# Side-chain changes in a minibinder against an S4 domain protein

A proline at the start of a helix marks this site on an RNA-binding S4 domain-containing protein from Pseudomonadota. The 89-residue minibinder faced that proline and the neighbouring strands with its helices 1 and 4. All structures and outcomes below are computational predictions, and none was measured experimentally.

Target sequence: MNDDAETRIDKWLWAARFFKTRGLAKTAIDGGHVHINGTRAKPARCVHPGDTLDLTIGERKITLVVAGLSNTRGPAPVAQQLYAETPESLARAEAARAERRLGQPVRTGGRPTKRDRRAIHRFNEGADR

Starting binder: SLLDELMLRSLESWFNIVRFQIKKRDKDMAAELRKEFNEAKKTKDPKERIDKMFDVIDKFIERLARLSSRFAGFRDNFREIFAKYRESQ

The two are predicted to dock like this:
């Protein structure tokens, strides 16, 4: 049982705790929600350190670099060592959070300023490469 | 700035991952990495801190790739990300 052996992407996604089961991971891959190095993934495709994955999970778009392989699903701190999320992906998540807050009708003058929205969107555009 | 803060968080994540992989193979090298990274984090200026933290990780990610060639792509992606950050400054 060599944890450094080849790992199928469906198993890896489960081991990294992006999906609760391999079946759910396979369904997401078959639905086109997983890309590896810019190409739509198939469940049997193997992953290696350095591969870039683009995941769509619900409304979240996550870009990560594979750092380690695992054929077992450990606790969250161990799973988090299997990958590194890119700064651009983190920036997308922050921009999305800011947009959700701006869309909530909560207070007098609750509309965001054009300046605030432009700054967040401009940053997000630069990060989406 | 927000980008600087996100880059600092990303560099911490890369450090933890590189240290974890090195520790499996060479505990003394992992300790060297931790010591040097902690020194880089003491830098007061955020942009200088980012550069120093990057330089430490770059040194040890290269060593990791020499210990196991499967990490060559991981190293190359790290370097590409930082090059993009520098171009944005």
């Amino acid at each position: 049982m060599n944890d450094d052996a080849e790992t199928r992407i469906d198993k890896w996604l489960w081991a990294a705790r992006f999906f609760k089961t391999r079946g759910l991971a396979k369904t997401a891959i078959d639905g086109g929600h997983v890309h590896i190095n810019g190409t739509r993934a198939k469940p049997a495709r193997c992953v290696h350190p350095g591969d870039t994955l683009d995941l769509t999970i619900g409304e979240r778009k996550i870009t990560l670099v594979v750092a380690g392989l695992s054929n077992t699903r450990g606790p969250a701190p161990v799973a988090q060592q299997l990958y590194a999320e890119t700064p651009e992906s983190l920036a997308r998540a922050e921009a999305a959070r800011a947009e959700r807050r701006l869309g909530q009708p909560v207070r007098t003058g609750g509309r965001p300023t054009k300046r605030d929205r432009r700054a967040i969107h401009r940053f997000n555009e630069g990060a989406d490469r | 700035s927000l980008l600087d803060e996100l880059m600092l968080r990303s560099l911490e994540s890369w450090f933890n991952i590189v240290r974890f992989q090195i520790k499996k193979r060479d505990k003394d090298m992992a300790a060297e990495l931790r010591k040097e990274f902690n020194e880089a984090k003491k830098t007061k200026d955020p942009k200088e801190r980012i550069d120093k933290m990057f330089d430490v990780i770059d040194k040890f990610i290269e060593r990791l790739a020499r210990l196991s060639s499967r990490f060559a792509g991981f190293r190359d992606n790290f370097r590409e990300i930082f090059a993009k950050y520098r171009e944005s400054q």

Every change was made in the binder, and each variant was built on and compared with the current lead, initially the starting design.

## 1. Leu3Ala + Leu6Tyr

Leu3Ala + Leu6Tyr rendered the binder less potent in the prediction. In helix 1, Leu3 had touched target Phe123, whereas alanine found no steady partner. Tyr6 kept leucine's contact with target Ala91 and added Glu94. Either the lost hydrophobic contact or the bulkier ring may have been responsible.

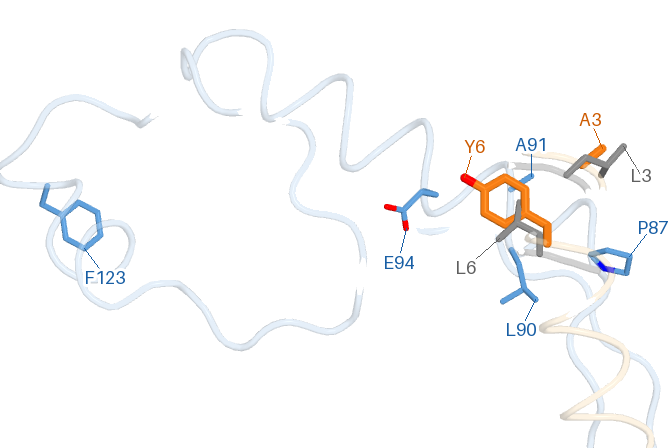
Leu6Tyr and Leu3Ala near target Ala91, Glu94 and Phe123, with old side chains gray, new ones orange and target residues blue. Only one of the repeated predictions is pictured each time, with dashes for its possible hydrogen bonds; the description keeps to bonds found in a majority of the models.

## 2. Trp14Leu + Arg70Asn

When Trp14Leu + Arg70Asn was introduced, predicted affinity fell. Leu14, in helix 1, lost the tryptophan's hold on target Val65 and Ala84, although binder Phe78 now reached both. In helix 4, neutral Asn70 stayed against target Pro49 but gave up the salt bridge to Asp4. Both losses were plausible causes.

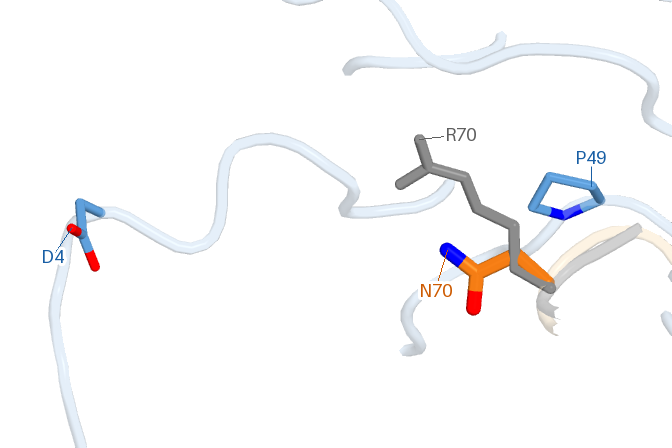
Arg70Asn beside target Asp4 and Pro49.

## 3. Ser13Phe + Asn77Leu

With Ser13Phe + Asn77Leu, predicted affinity was greatly diminished. Ser13, in helix 1, had only grazed target Ala84, while Asn77, in helix 4, had touched Val65 and hydrogen-bonded to the Gly50 backbone. Leucine cannot make that side-chain bond, but the variant could not be placed reliably on the target, leaving its contacts unknown.

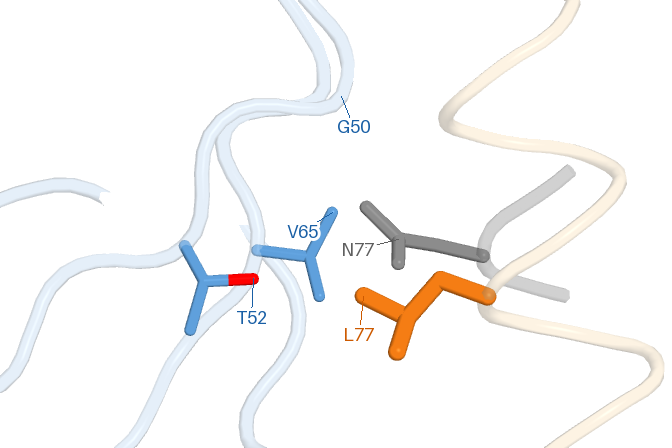
Asn77Leu with target Gly50, Thr52 and Val65.

## 4. Leu6Gly

Leu6Gly probably improved binding, according to the model. Leucine had rested on target Ala91, and glycine merely brushed Pro87 and Leu90. However, binder Leu3 now met Pro87 and binder Arg9 met Leu90, suggesting that removing the side chain let helix 1 settle differently against the target helix. This apparently outweighed Arg9 nearing the like-charged target Arg97 and binder Arg70 leaving Pro49. The variant became the current lead.

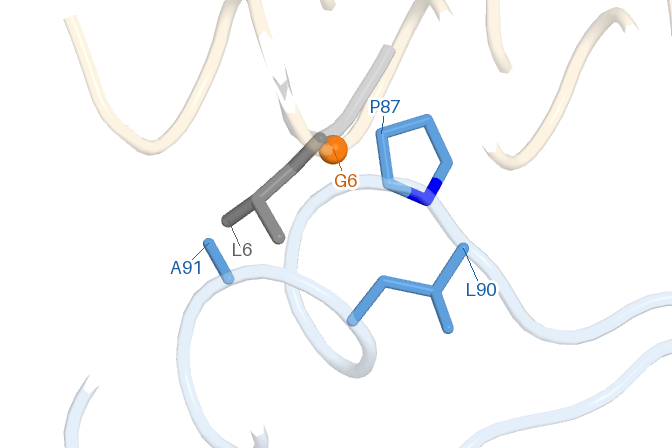
Leu6Gly near target Pro87, Leu90 and Ala91, with the old binder laid onto the new pose.

## 5. Leu3Trp + Phe74Tyr

The Leu3Trp + Phe74Tyr variant was predicted to bind far worse. In the lead, Leu3 lay against target Pro87 and Glu88, and Phe74, in helix 4, covered Val65, Val66 and Ala67. No dependable binding arrangement emerged, so crowding by tryptophan or a hydroxyl on a nonpolar patch remained conjectures.

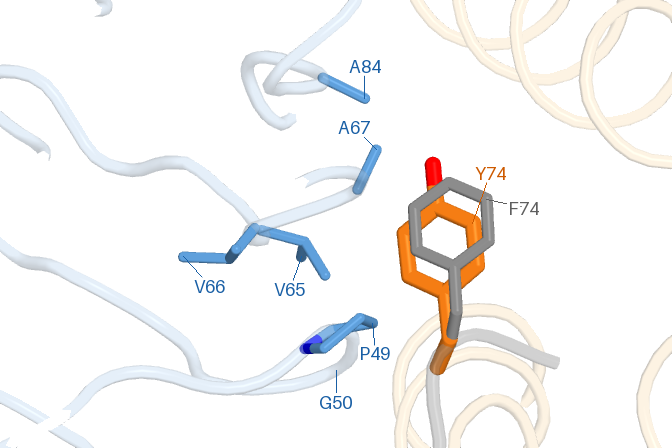
Phe74Tyr with target Val65, Val66 and Ala67.

## 6. Gly6Val + Asn77Leu

Gly6Val + Asn77Leu yielded a much looser binder in the prediction. Leu77 kept target Val65 but lost the hydrogen bonds to the Gly50 backbone and Thr52. Val6 engaged target Pro87, Leu90 and Ala91, yet binder Leu3 left Pro87, Arg9 left Leu90, and Ser10 lost its bond to the Glu85 backbone. Valine may have propped helix 1 away, compounding the polar losses.

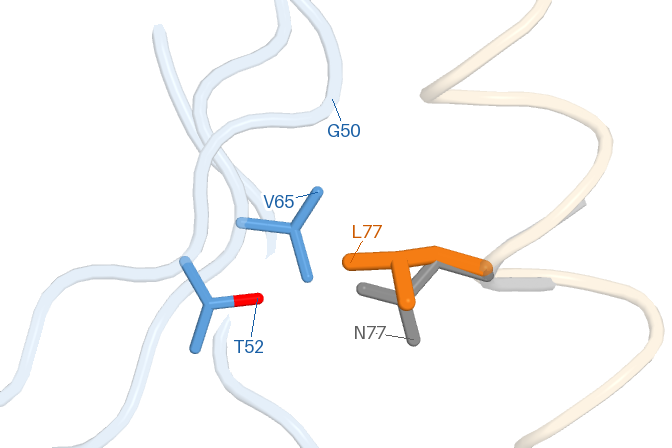
Asn77Leu near target Gly50, Thr52 and Val65, with the old binder laid onto the new pose.

## 7. Leu2Ala + Phe71Leu

Leu2Ala + Phe71Leu made the binder less potent, as modelled. Near the start of helix 1, Leu2 had reached target Glu94 and Ala95, whereas the shorter alanine only skimmed Ala91. Leu71, in helix 4, retained phenylalanine's contact with target Pro49. The visible loss was at position 2, though neither change was isolated.

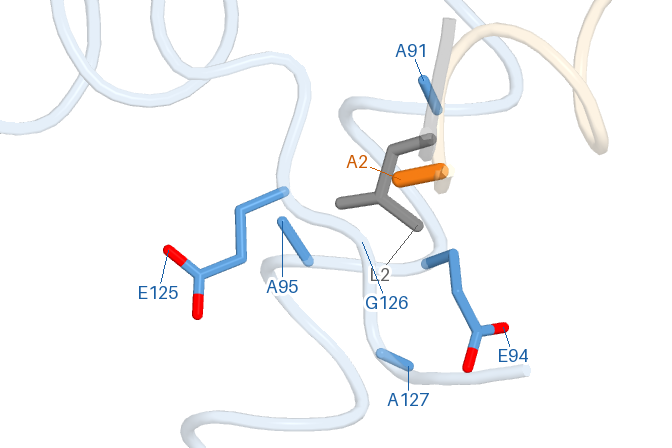
Leu2Ala near target Ala91, Glu94 and Ala95.

## 8. Leu3Met + Ser10Met

On introducing Leu3Met + Ser10Met, computed affinity dropped. Met3 held target Glu88 but not Pro87. Met10, also in helix 1, still touched Pro87 but lacked the hydroxyl with which serine could bond to the target Glu85 backbone. The flexible methionines thus seemed to replace neither original side chain fully.

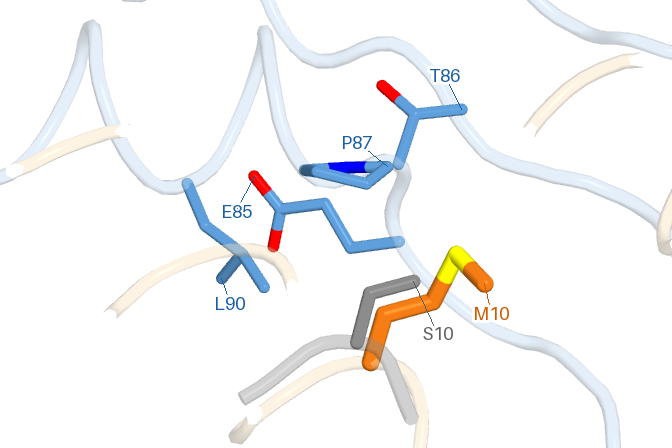
Ser10Met with target Glu85, Thr86 and Pro87.

## 9. Leu3Tyr + Ser13Arg

For Leu3Tyr + Ser13Arg, predicted affinity was far below that of the current lead. Tyr3 preserved the contacts with target Pro87 and Glu88, and Arg13 leaned on Ala84, which serine had only grazed. Binder Arg9 lost target Leu90, hinting that the larger residues disturbed helix 1, but the contacts hardly explained so large a decline.

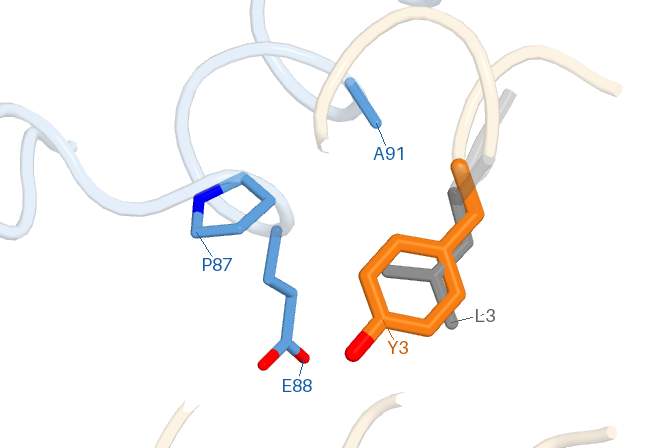
Leu3Tyr beside target Pro87, Glu88 and Ala91.

## 10. Leu2Ala + Asn77Trp

Leu2Ala + Asn77Trp was predicted to impair binding severely. Ala2 again gave up target Glu94 and Ala95. Trp77 kept Val65 and a hydrogen bond to Thr52, and reached Thr86, but lost the bond to the Gly50 backbone. Binder Trp14 also left Val65, perhaps displaced by the new ring.

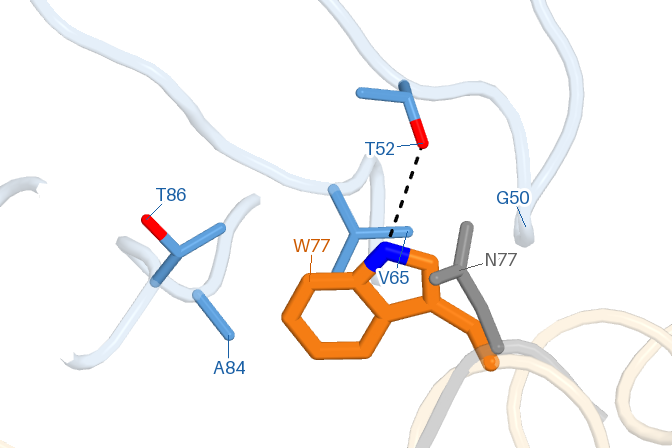
Asn77Trp among target Gly50, Thr52, Val65 and Thr86.

## 11. Leu3Phe

The Leu3Phe variant bound far worse in the model. Phenylalanine abandoned target Pro87 and Glu88 and made only glancing contact with Ala91. Binder Arg9 lost target Leu90, and binder Arg70 its salt bridge to Asp4. This single change suggested that position 3 needed leucine's shape as well as its hydrophobicity.

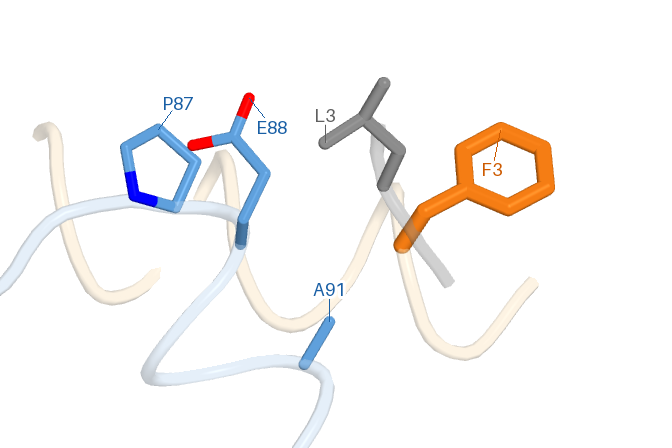
Leu3Phe near target Pro87, Glu88 and Ala91.

## 12. Ile17Leu + Ser68Thr

Applied to the current lead, Ile17Leu + Ser68Thr gave a much weaker predicted binder. Leu17, in helix 1, met the same target residues as isoleucine: Ala67, Gln81, Tyr83 and Ala84. Loop position 68 had no steady target contact before or after. Both changes altered side-chain branching, but the contacts left the result unexplained.

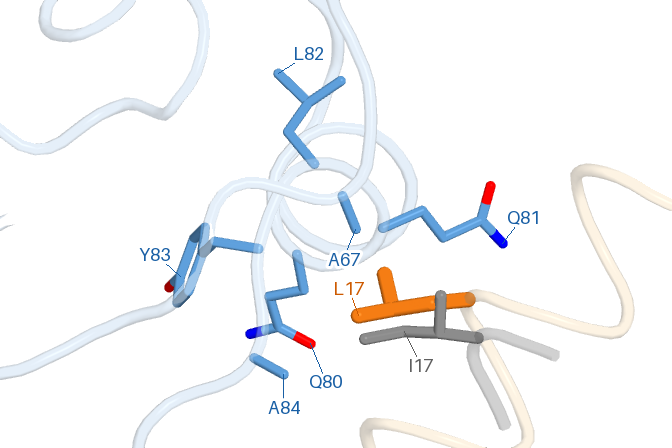
Ile17Leu with target Ala67, Gln81, Tyr83 and Ala84.

## 13. Ser13Ile + Gly73Thr

Ser13Ile + Gly73Thr lowered the binder's predicted potency. Ile13 made firmer contact with target Ala84, and Thr73, in helix 4, pressed against Gly50, which glycine had scarcely reached. Binder Asn77 lost its hydrogen bond to target Thr52, possibly because the added bulk one helical turn away shifted it.

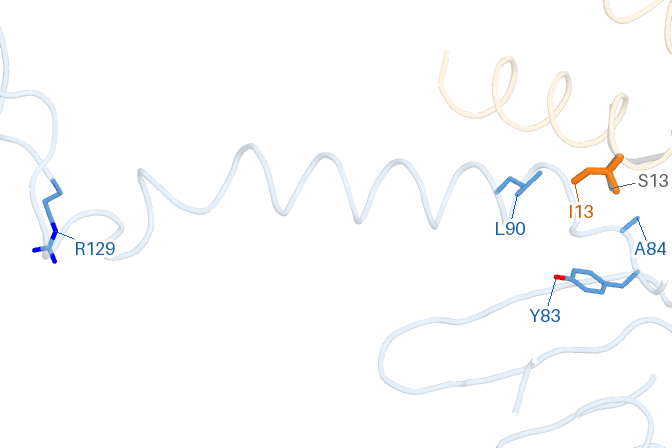
Ser13Ile near target Tyr83 and Ala84.

## 14. Glu5Arg + Ser13Gln

When Glu5Arg + Ser13Gln was put into the binder, predicted affinity rose. Glu5, in helix 1, had lacked a steady partner, whereas the oppositely charged arginine formed a salt bridge with target Glu94. Gln13 lay against Ala84, as arginine and isoleucine had, but also hydrogen-bonded to the target Glu85 backbone. Either new polar interaction could have helped, and both changes passed into the current lead.

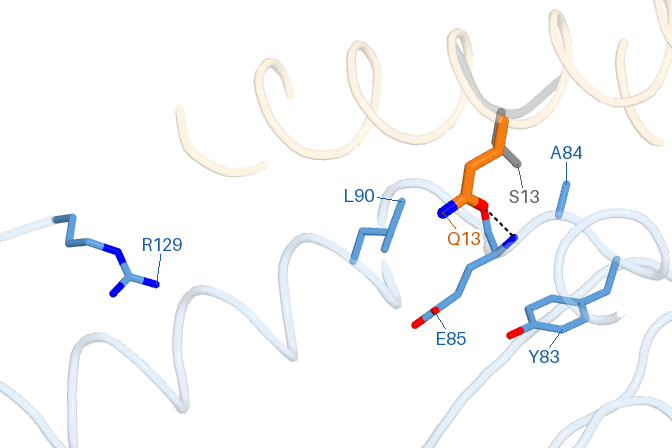
Ser13Gln with target Tyr83, Ala84 and Glu85.

## 15. Leu3Asn + Phe20Leu

With Leu3Asn + Phe20Leu, computed affinity was sharply diminished. Polar Asn3 lost target Pro87 and Glu88 and just brushed Ala91, while Leu20, further along helix 1, kept phenylalanine's contact with Gln81. The resemblance to Leu3Phe pointed to position 3, without excluding a cost from the smaller residue at 20.

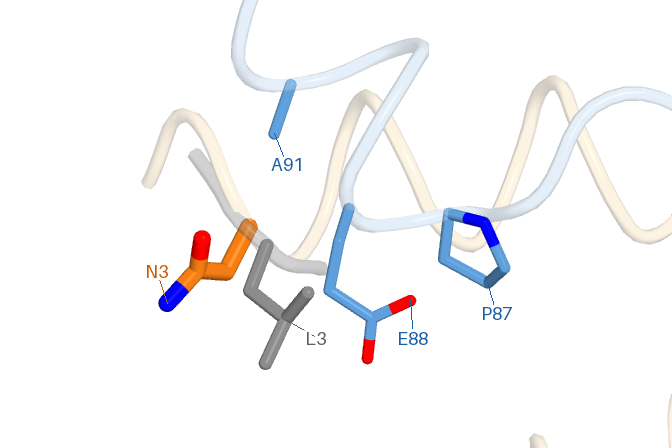
Leu3Asn near target Pro87, Glu88 and Ala91.

## 16. Ser10Met

Ser10Met alone was expected to impair binding greatly. Methionine kept target Pro87 and added Thr86, but forfeited the hydrogen bond to the Glu85 backbone. Extra nonpolar contact apparently could not replace a small hydroxyl-bearing residue so close to the target's main chain.

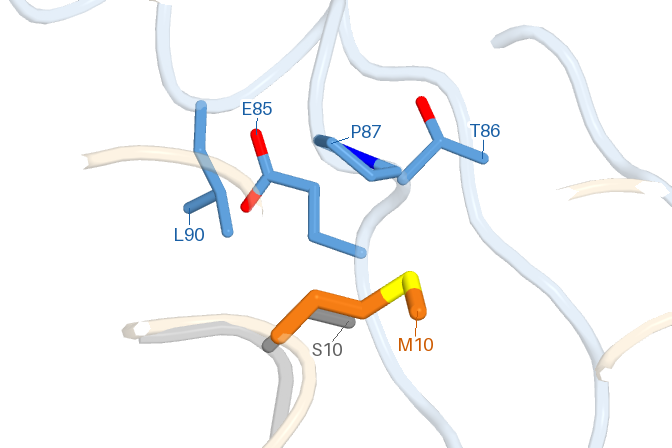
Ser10Met beside target Glu85, Thr86 and Pro87.

## 17. Arg5Glu + Ser10Met

The Arg5Glu + Ser10Met variant was predicted to bind far worse. Met10 again lost the bond to target Glu85, and restoring Glu5 removed the salt bridge to Glu94. Elsewhere, binder Ile17 lost target Tyr83 and binder Phe74 gained Pro49. Because Ser10Met was already very costly alone, the share due to charge reversal was unclear.

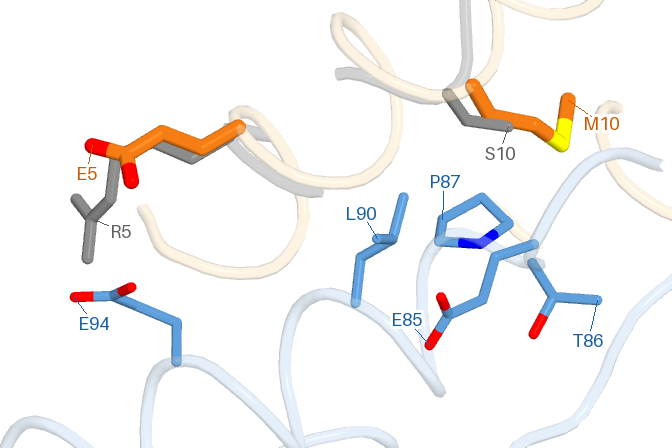
Ser10Met and Arg5Glu with target Glu85, Pro87 and Glu94.

## 18. Trp14Phe + Ser68Asn

Trp14Phe + Ser68Asn yielded a tighter binder in the prediction. Phe14 retained target Val65 and Ala84, which leucine had failed to hold, while Asn68 in the loop made no steady target contact. A smaller aromatic ring may have fitted better, or asparagine may have suited the loop, but the contacts did not account for the gain. Both changes were kept.

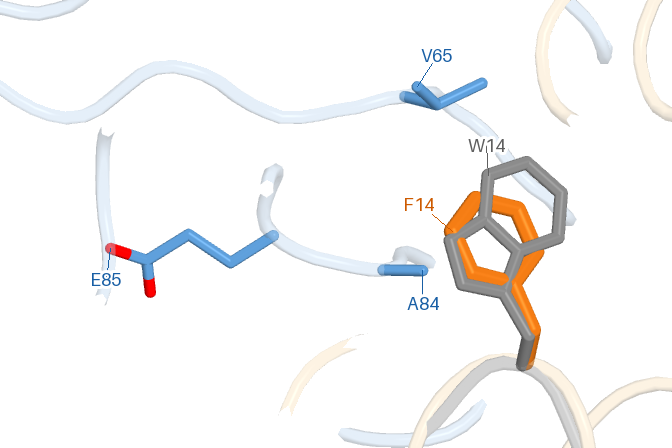
Trp14Phe with target Val65, Ala84 and Glu85.

## The final design and what the predictions favored

Variant 18 was the best overall, carrying Glu5Arg, Leu6Gly, Ser13Gln, Trp14Phe and Ser68Asn. It was predicted to bind far better than the starting design, with a confidently modelled interface.

Final binder: SLLDRGMLRSLEQFFNIVRFQIKKRDKDMAAELRKEFNEAKKTKDPKERIDKMFDVIDKFIERLARLNSRFAGFRDNFREIFAKYRESQ

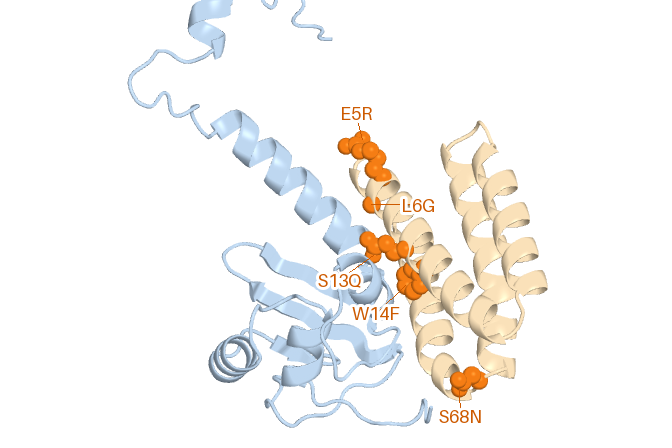
The final complex, with the target pale blue, the binder pale orange and side chains that differ from the start as orange spheres.

Along the target helix, the predictions favored binder Leu3 against Pro87 and Glu88, glycine at position 6, and Leu2 reaching Ala91, Glu94 and Ala95. Binder Met7 and Ile81 also bordered Pro87 but were never varied. The nonpolar strand surface around target Val65, Ala67 and Ala84 suited binder Phe14, Ile17 and Phe74, with Phe20 beside target Gln81.

Favored polar partners were binder Ser10 and Gln13 for the target Glu85 backbone, Asn77 for the Gly50 backbone and Thr52, and Arg5 for Glu94. Binder Arg70 finished hydrogen-bonded to the backbone of target Asp3.

The clearest things to avoid, each shown by a single change, were phenylalanine at binder position 3, methionine at 10 and leucine rather than glycine at 6. Paired changes also argued against other replacements of Leu3, shortening Leu2, leucine at 14 or 17, added bulk at 73 or 74, and leucine or tryptophan in place of Asn77.